Designing a minibinder against the FAD assembly factor SdhE

The target is SdhE from Alphaproteobacteria: MGNSKEKKIKKLIFRSMHRGTKEMDIILGNFANKYLHNFSDDELNEFATILEIPDDILFNWYMKKSNIPEIYKTKILKLIMNFKVAS

The starting binder is: RLERVLRRARADRASDADVYFLIPFLVRRGAESENPDDEREVRRAAQNFYRAMDDARARRVAVRELVRVVERLRQ

A model of the two together, with the target as the first chain:
Amino acid sequence: MGNSKEKKIKKLIFRSMHRGTKEMDIILGNFANKYLHNFSDDELNEFATILEIPDDILFNWYMKKSNIPEIYKTKILKLIMNFKVAS
Amino acid sequence: RLERVLRRARADRASDADVYFLIPFLVRRGAESENPDDEREVRRAAQNFYRAMDDARARRVAVRELVRVVERLRQ
């Protein structure tokens, strides 16, 4: 049912907004609010896996301070890293 | 595929690709579990790996922890 997917989305949005660093709460929270309702279940599962990456690692990738290892360069991670909060 | 990954990991021979197979498996099983402590344990194990992955000794310890959680959640 669509309610199970909606519960998964709401949980992921909440987790995206409550990571503990201001920068990543803003980036991931806004991303999740904009995109997750249009994601397939597989894309939601990929997003859930990405949320387990620590904020300092994700933020260094987002700011291009370190290279993203090729094995991490999935469709959803690329979308996050190119996401512009003010746009 | 899981059994081969676990065999390599127990032998301290898990590649980065092996770990990227284990982590999504764990995330899914933790989210599906009726015990909320399982999802927290998965989160802790995954974050331990990401924080340890650049140090060979710490990485081996973190991968062994991932394997232990996989074995427990498989049952």

Every structure and outcome here is a computed prediction of how the two proteins meet, and none is a laboratory measurement.

Trial 1. What happens with tyrosine in place of Arg28, on the binder's second helix? Prediction: The variant underperforms the starting design in silico. Arg28 only grazes the target's Asn45, yet with tyrosine the binder cannot be placed reliably. So slight a contact does not explain the result. The starting design remains the reference, the best design so far.

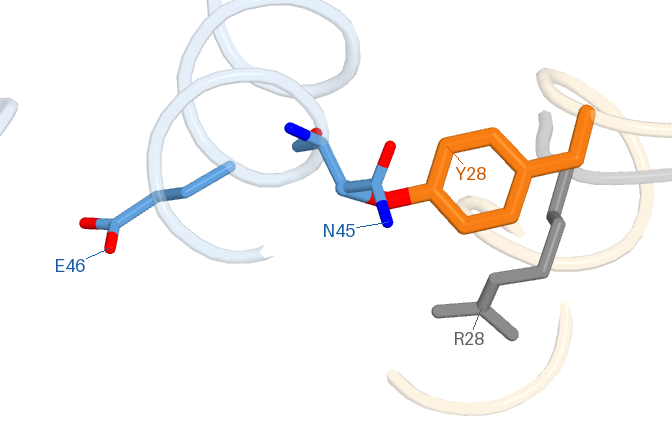
Tyrosine (orange) in place of Arg28 (gray), with the target's Asn45 and Glu46 (blue). In every panel, a dashed line is a polar contact in that particular model; only those that persist from model to model count as bonds in the text.

Trial 2. How does the binder fare with leucine in place of Arg43, on its third helix? Prediction: Predicted affinity decreases sharply. Arg43 sits close to the like charge of the target's Arg15, but it also lies against the target's Glu52 and forms a salt bridge with it. With leucine, no dependable arrangement emerges. A hydrocarbon side chain probably suits this charged neighborhood poorly.

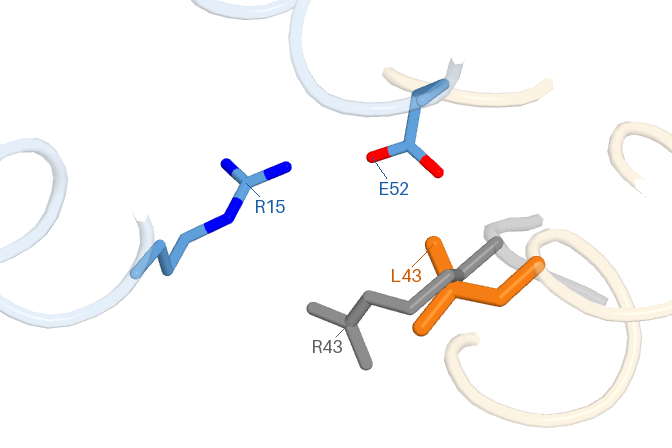
Leucine in place of Arg43, with the target's Arg15 and Glu52.

Trial 3. What about serine in place of Ile23, on the second helix, together with phenylalanine in place of Tyr50, on the third? Prediction: The pair is strongly disfavored by the calculation. Ile23 just reaches the target's Thr49, while Tyr50 rests against its Glu52, Ile53, Pro54 and Tyr72. The variant's position is uncertain. Losing either the isoleucine's bulk or the tyrosine's hydroxyl could be responsible.

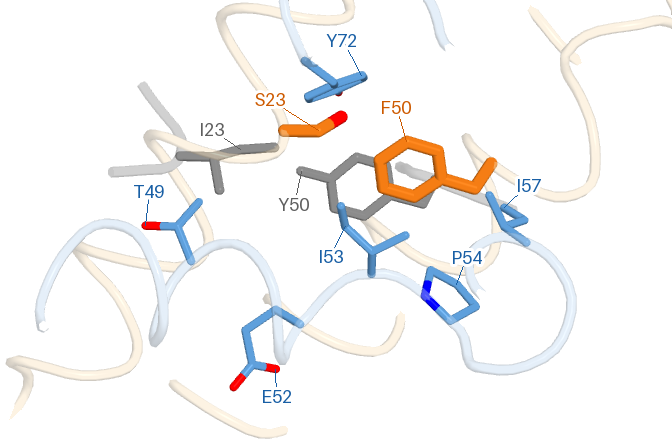
Serine in place of Ile23 and phenylalanine in place of Tyr50, with the target's Thr49, Glu52, Ile53, Pro54 and Tyr72.

Trial 4. Suppose the third helix carries isoleucine in place of Ala46 and serine in place of Arg51: what follows? Prediction: This is expected to be a much weaker binder. Ala46 lightly meets the target's Glu52, and Arg51 covers its Pro54 and forms a salt bridge with its Asp56. The variant has no trustworthy placement. Isoleucine may crowd the interface and serine cannot make the bridge, but their effects cannot be separated.

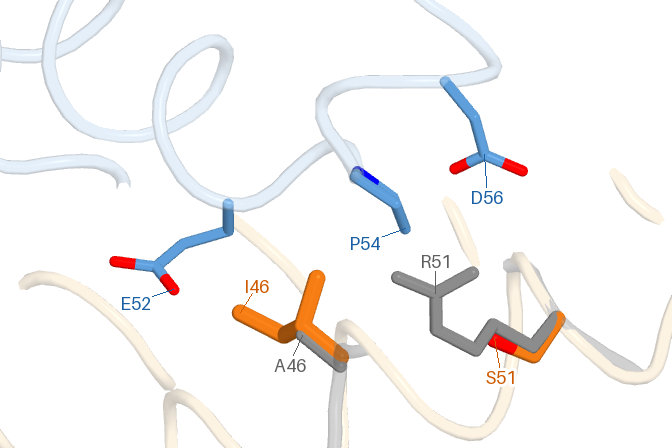
Isoleucine in place of Ala46 and serine in place of Arg51, overlaid on the earlier design's pose, with the target's Glu52, Pro54 and Asp56.

Trial 5. What does lysine in place of Arg28 do? Prediction: Predicted affinity is essentially unchanged. Lysine brushes the target's Asn45 just as arginine does. Set beside the tyrosine result, this suggests that a flexible, positive side chain suits the position better than a ring. The reference keeps its arginine.

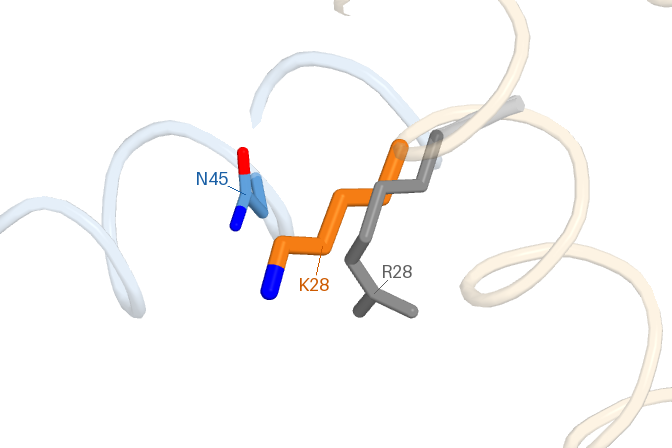
Lysine in place of Arg28, with the target's Asn45.

Trial 6. What comes of glutamate in place of Pro36 and aspartate in place of Glu39, both early in the third helix? Prediction: The variant outperforms the reference in silico. Position 36 makes no lasting contact with the target in either form. Glu39 pairs with the target's Lys11, whereas the shorter Asp39 pairs with its Arg15. Elsewhere, the binder's Arg28 gains a salt bridge to the target's Asp42 and settles against its Asn45, while the binder's Arg43 loses its bridge to Glu52 and leans on Arg15. The rearranged charges may account for the gain. Both substitutions enter the reference.

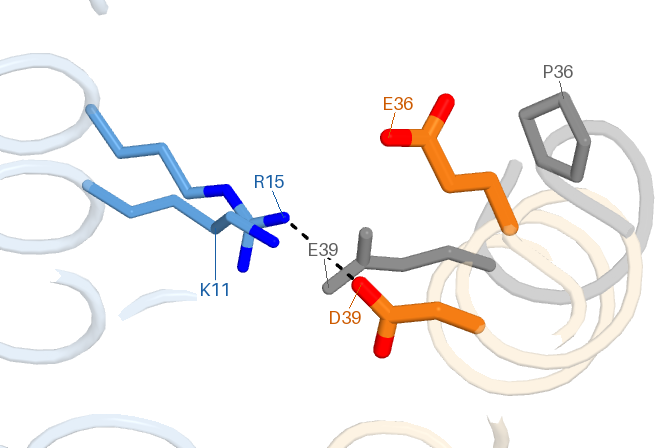
Glutamate in place of Pro36 and aspartate in place of Glu39, with the target's Lys11 and Arg15.

Trial 7. How does the second helix respond to leucine in place of Asp16 and serine in place of Val27? Prediction: The calculation disfavors them heavily. Asp16 has only a glancing contact with the target's Ile71, but Val27 nestles against its Ala48 and Thr49. The variant finds no convincing position. Serine's small, polar side chain may leave that patch uncovered, though the leucine could also contribute.

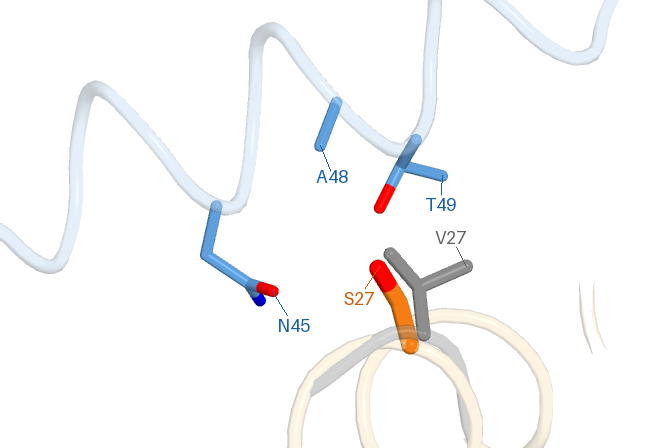
Serine in place of Val27, overlaid on the earlier design's pose, with the target's Asn45, Ala48 and Thr49.

Trial 8. What is the effect of valine in place of Ala46? Prediction: The variant is expected to be a weaker binder. Valine rests on the target's Glu52, as alanine does in the reference, but the binder's neighboring Gln47 loses its packing against that residue. A branched side chain may take up too much room here, which would also fit the isoleucine variant of trial 4.

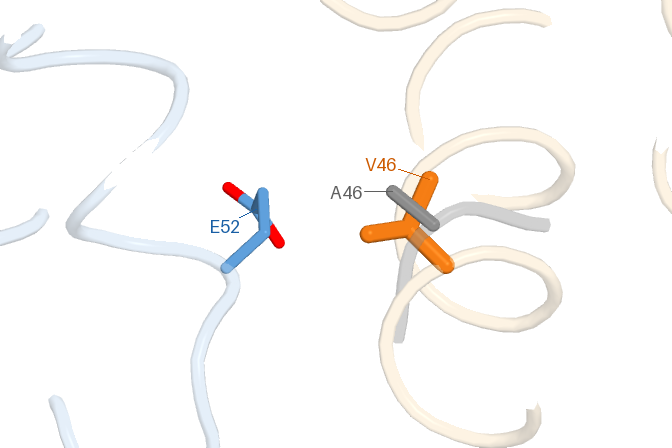
Valine in place of Ala46, with the target's Glu52.

Trial 9. Where does tyrosine in place of Arg51 lead? Prediction: Predicted affinity decreases. In the reference, Arg51 lies against the target's Pro54. Tyrosine keeps that contact, adds the target's Asp56 and Ile57, and hydrogen-bonds to Asp56, while the binder's Gln47 also reaches Pro54. However, the salt bridges from the binder's Arg28 to Asp42 and from its Asp39 to Arg15 disappear, as does the contact of Arg43 with Arg15. The local gains seem not to repay these distant losses.

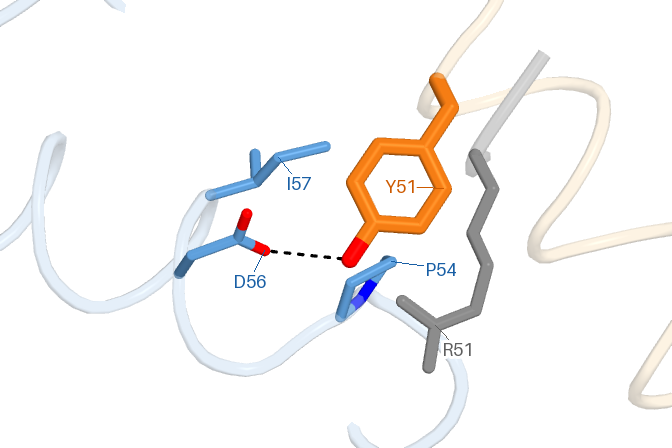
Tyrosine in place of Arg51, with the target's Pro54, Asp56 and Ile57.

Trial 10. What happens when the binder has methionine in place of Val27 and serine in place of Asp39? Prediction: It underperforms badly in silico. Val27 fits against the target's Ala48 and Thr49, and Asp39 pairs with its Arg15, but the variant cannot be docked with any certainty. Methionine may be too long for the site, and serine has no charge to offer; either could be the cause.

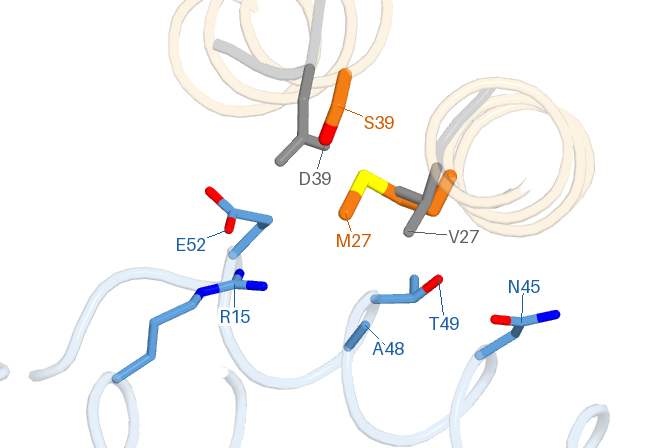
Methionine in place of Val27 and serine in place of Asp39, with the target's Arg15, Ala48 and Thr49.

Trial 11. And serine in place of Val27, this time with glutamine in place of Phe49 on the third helix? Prediction: A far weaker binder is expected. Serine removes the methyl groups that meet the target's Ala48 and Thr49, and glutamine replaces a ring that skims its Tyr72. The complex is again poorly defined. Sharing serine with trial 7 casts suspicion on that substitution, although neither trial isolates it.

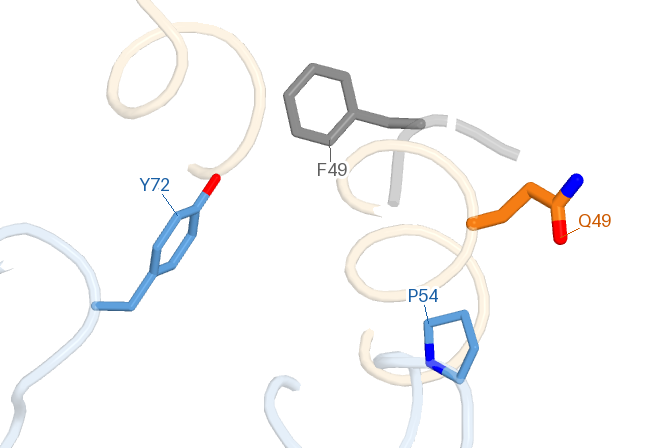
Glutamine in place of Phe49, overlaid on the earlier design's pose, with the target's Pro54 and Tyr72.

Trial 12. What results from alanine in place of Leu26, on the second helix, and glutamate in place of Asp39? Prediction: The combination is disfavored by the calculation. Position 26 has no persistent target contact before or after. Glu39 bridges to both Lys11 and Arg15 of the target. The binder's Arg43 leaves Arg15 and regains its bridge to the target's Glu52, while Gln47 stops packing against Glu52. Extra salt bridges thus guarantee nothing, and the smaller alanine may weaken the binder's own packing.

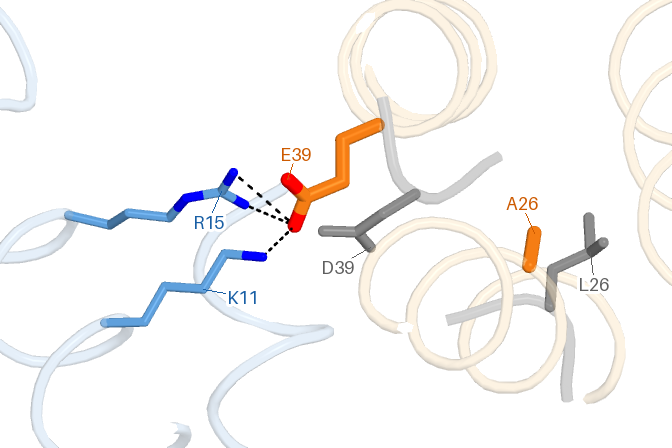
Alanine in place of Leu26 and glutamate in place of Asp39, with the target's Lys11 and Arg15.

Trial 13. How does the design do with arginine in place of Pro24, on the second helix, and leucine in place of Met53, in a loop? Prediction: Predicted affinity increases greatly. Pro24 sits against the target's Thr49, whereas arginine forms a salt bridge with its Glu46. Met53 touches the target's Tyr72, but leucine makes no regular contact. The binder's Tyr20 shifts from the target's Ile71 and Thr74 onto Thr49 and hydrogen-bonds to Glu46, while Gln47 gives up its packing against Glu52. The new bonds to Glu46 plausibly help, and removing proline may steady the helix, but neither substitution is tested alone. Both join the reference.

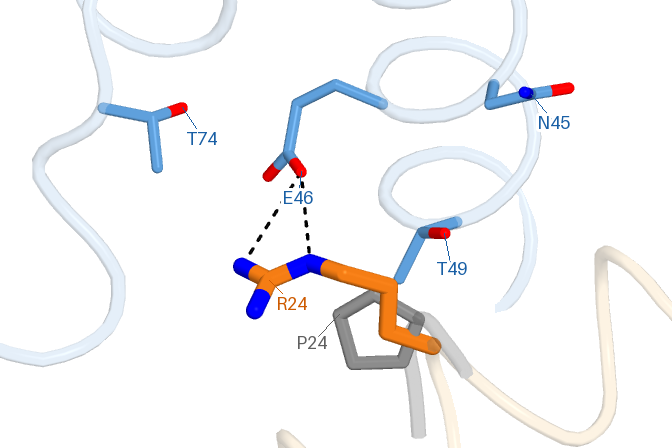
Arginine in place of Pro24, with the target's Asn45, Glu46, Thr49 and Thr74.

Trial 14. What of phenylalanine in place of Tyr20 and glutamine in place of Arg51? Prediction: The variant falls far short of the reference in silico. Tyr20 hydrogen-bonds to the target's Glu46 and lies against its Thr49 and Tyr72, while Arg51 covers its Pro54. How the variant would sit is unclear. Phenylalanine lacks the hydroxyl for that bond and glutamine removes a charge, so both are plausible causes.

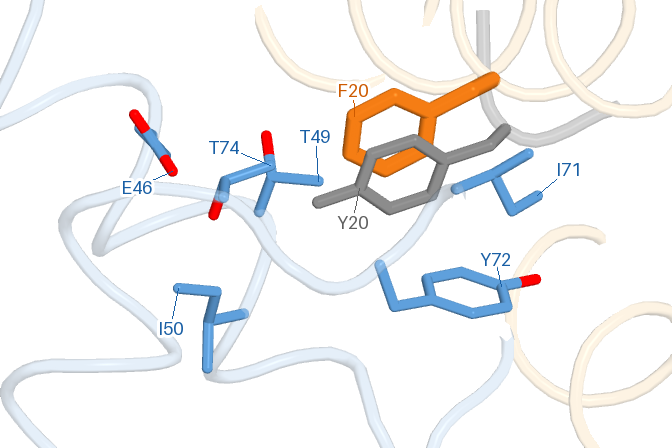
Phenylalanine in place of Tyr20, with the target's Glu46, Thr49 and Tyr72.

Trial 15. What does asparagine in place of Val27 bring? Prediction: The calculation strongly disfavors it. Asparagine trades valine's snug fit against the target's Ala48 and Thr49 for hydrogen bonds to Thr49 and Glu52, and the binder's Gln47 loses its own hydrogen bond to Glu52. This single substitution suggests that compact, nonpolar packing matters more here than polar bonds, consistent with the serine and methionine variants.

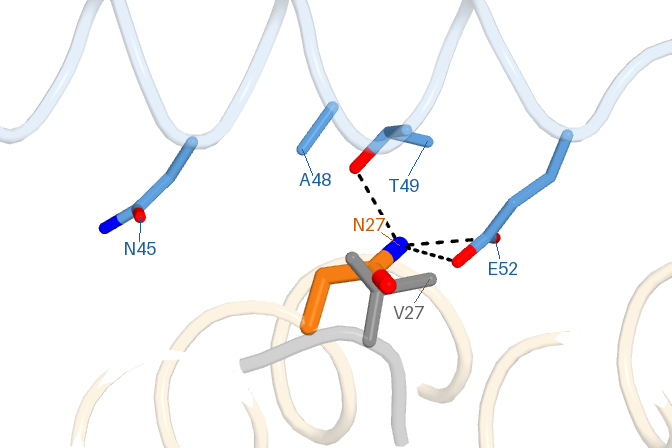
Asparagine in place of Val27, with the target's Ala48, Thr49 and Glu52.

Trial 16. What happens with glutamate in place of Arg43? Prediction: The variant is expected to be a stronger binder. In the reference, Arg43 presses against the target's Glu52 and its like-charged Arg15. Glutamate only brushes Glu52, and the hydrogen bond from the binder's Gln47 now goes to that residue's backbone. Relief of repulsion probably helps. Leucine also removes the positive charge in trial 2, but it is nonpolar and is tried when Arg43 still has its salt bridge. Glutamate is carried forward.

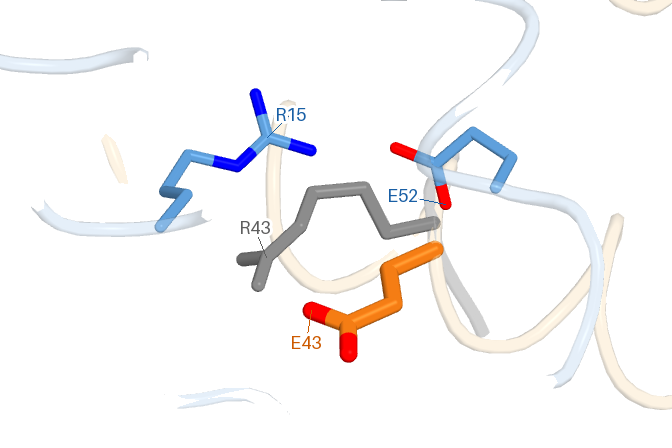
Glutamate in place of Arg43, with the target's Arg15 and Glu52.

The best design overall comes from trial 16 and carries Arg24, Glu36, Asp39, Glu43 and Leu53. It far outperforms the start in silico, and its interface is predicted with confidence. Its sequence is: RLERVLRRARADRASDADVYFLIRFLVRRGAESENEDDDREVERAAQNFYRALDDARARRVAVRELVRVVERLRQ

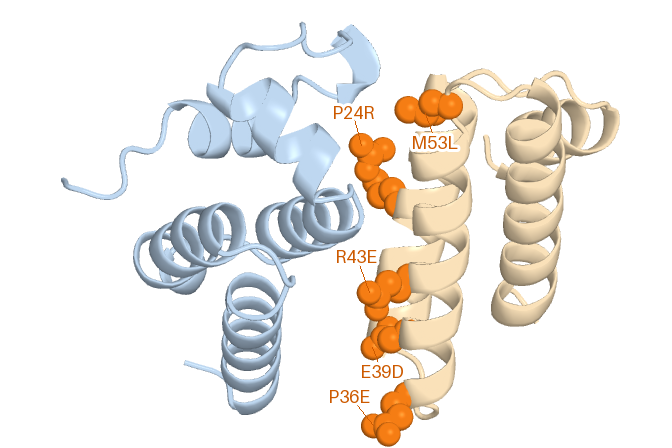
The whole final complex, with the target pale blue, the binder pale orange and the side chains that differ from the start as orange spheres.

What does this target want from a binder? On the binder's second helix, the predictions favor compact, nonpolar Val27 against the target's Ala48 and Thr49. They also favor designs that engage the target's Glu46 with a positive Arg24 and the hydroxyl of Tyr20, whose ring meets Thr49 and Tyr72. The binder's Ala17 adds a contact with the target's Ile71.

On the third helix, the favored design lays aromatic Tyr50 across the target's Glu52, Ile53, Pro54 and Tyr72. Small Ala46 sits against Glu52, polar Gln47 bonds to that residue's backbone, and positive Arg51 covers Pro54 and pairs with Asp56. Near the target's Lys11 and Arg15, the predictions favor acidic side chains at binder positions 39 and 43, with Asp39 pairing with Lys11 in the final model.

Single substitutions argue against asparagine at binder position 27, tyrosine at 28 or 51, leucine at 43 and valine at 46. Removing the hydroxyl of Tyr20 or Tyr50 also looks risky, though each is tested only alongside another substitution. Above all, the predictions favor judging a substitution by the whole interface, since contacts gained at one position can come with losses elsewhere.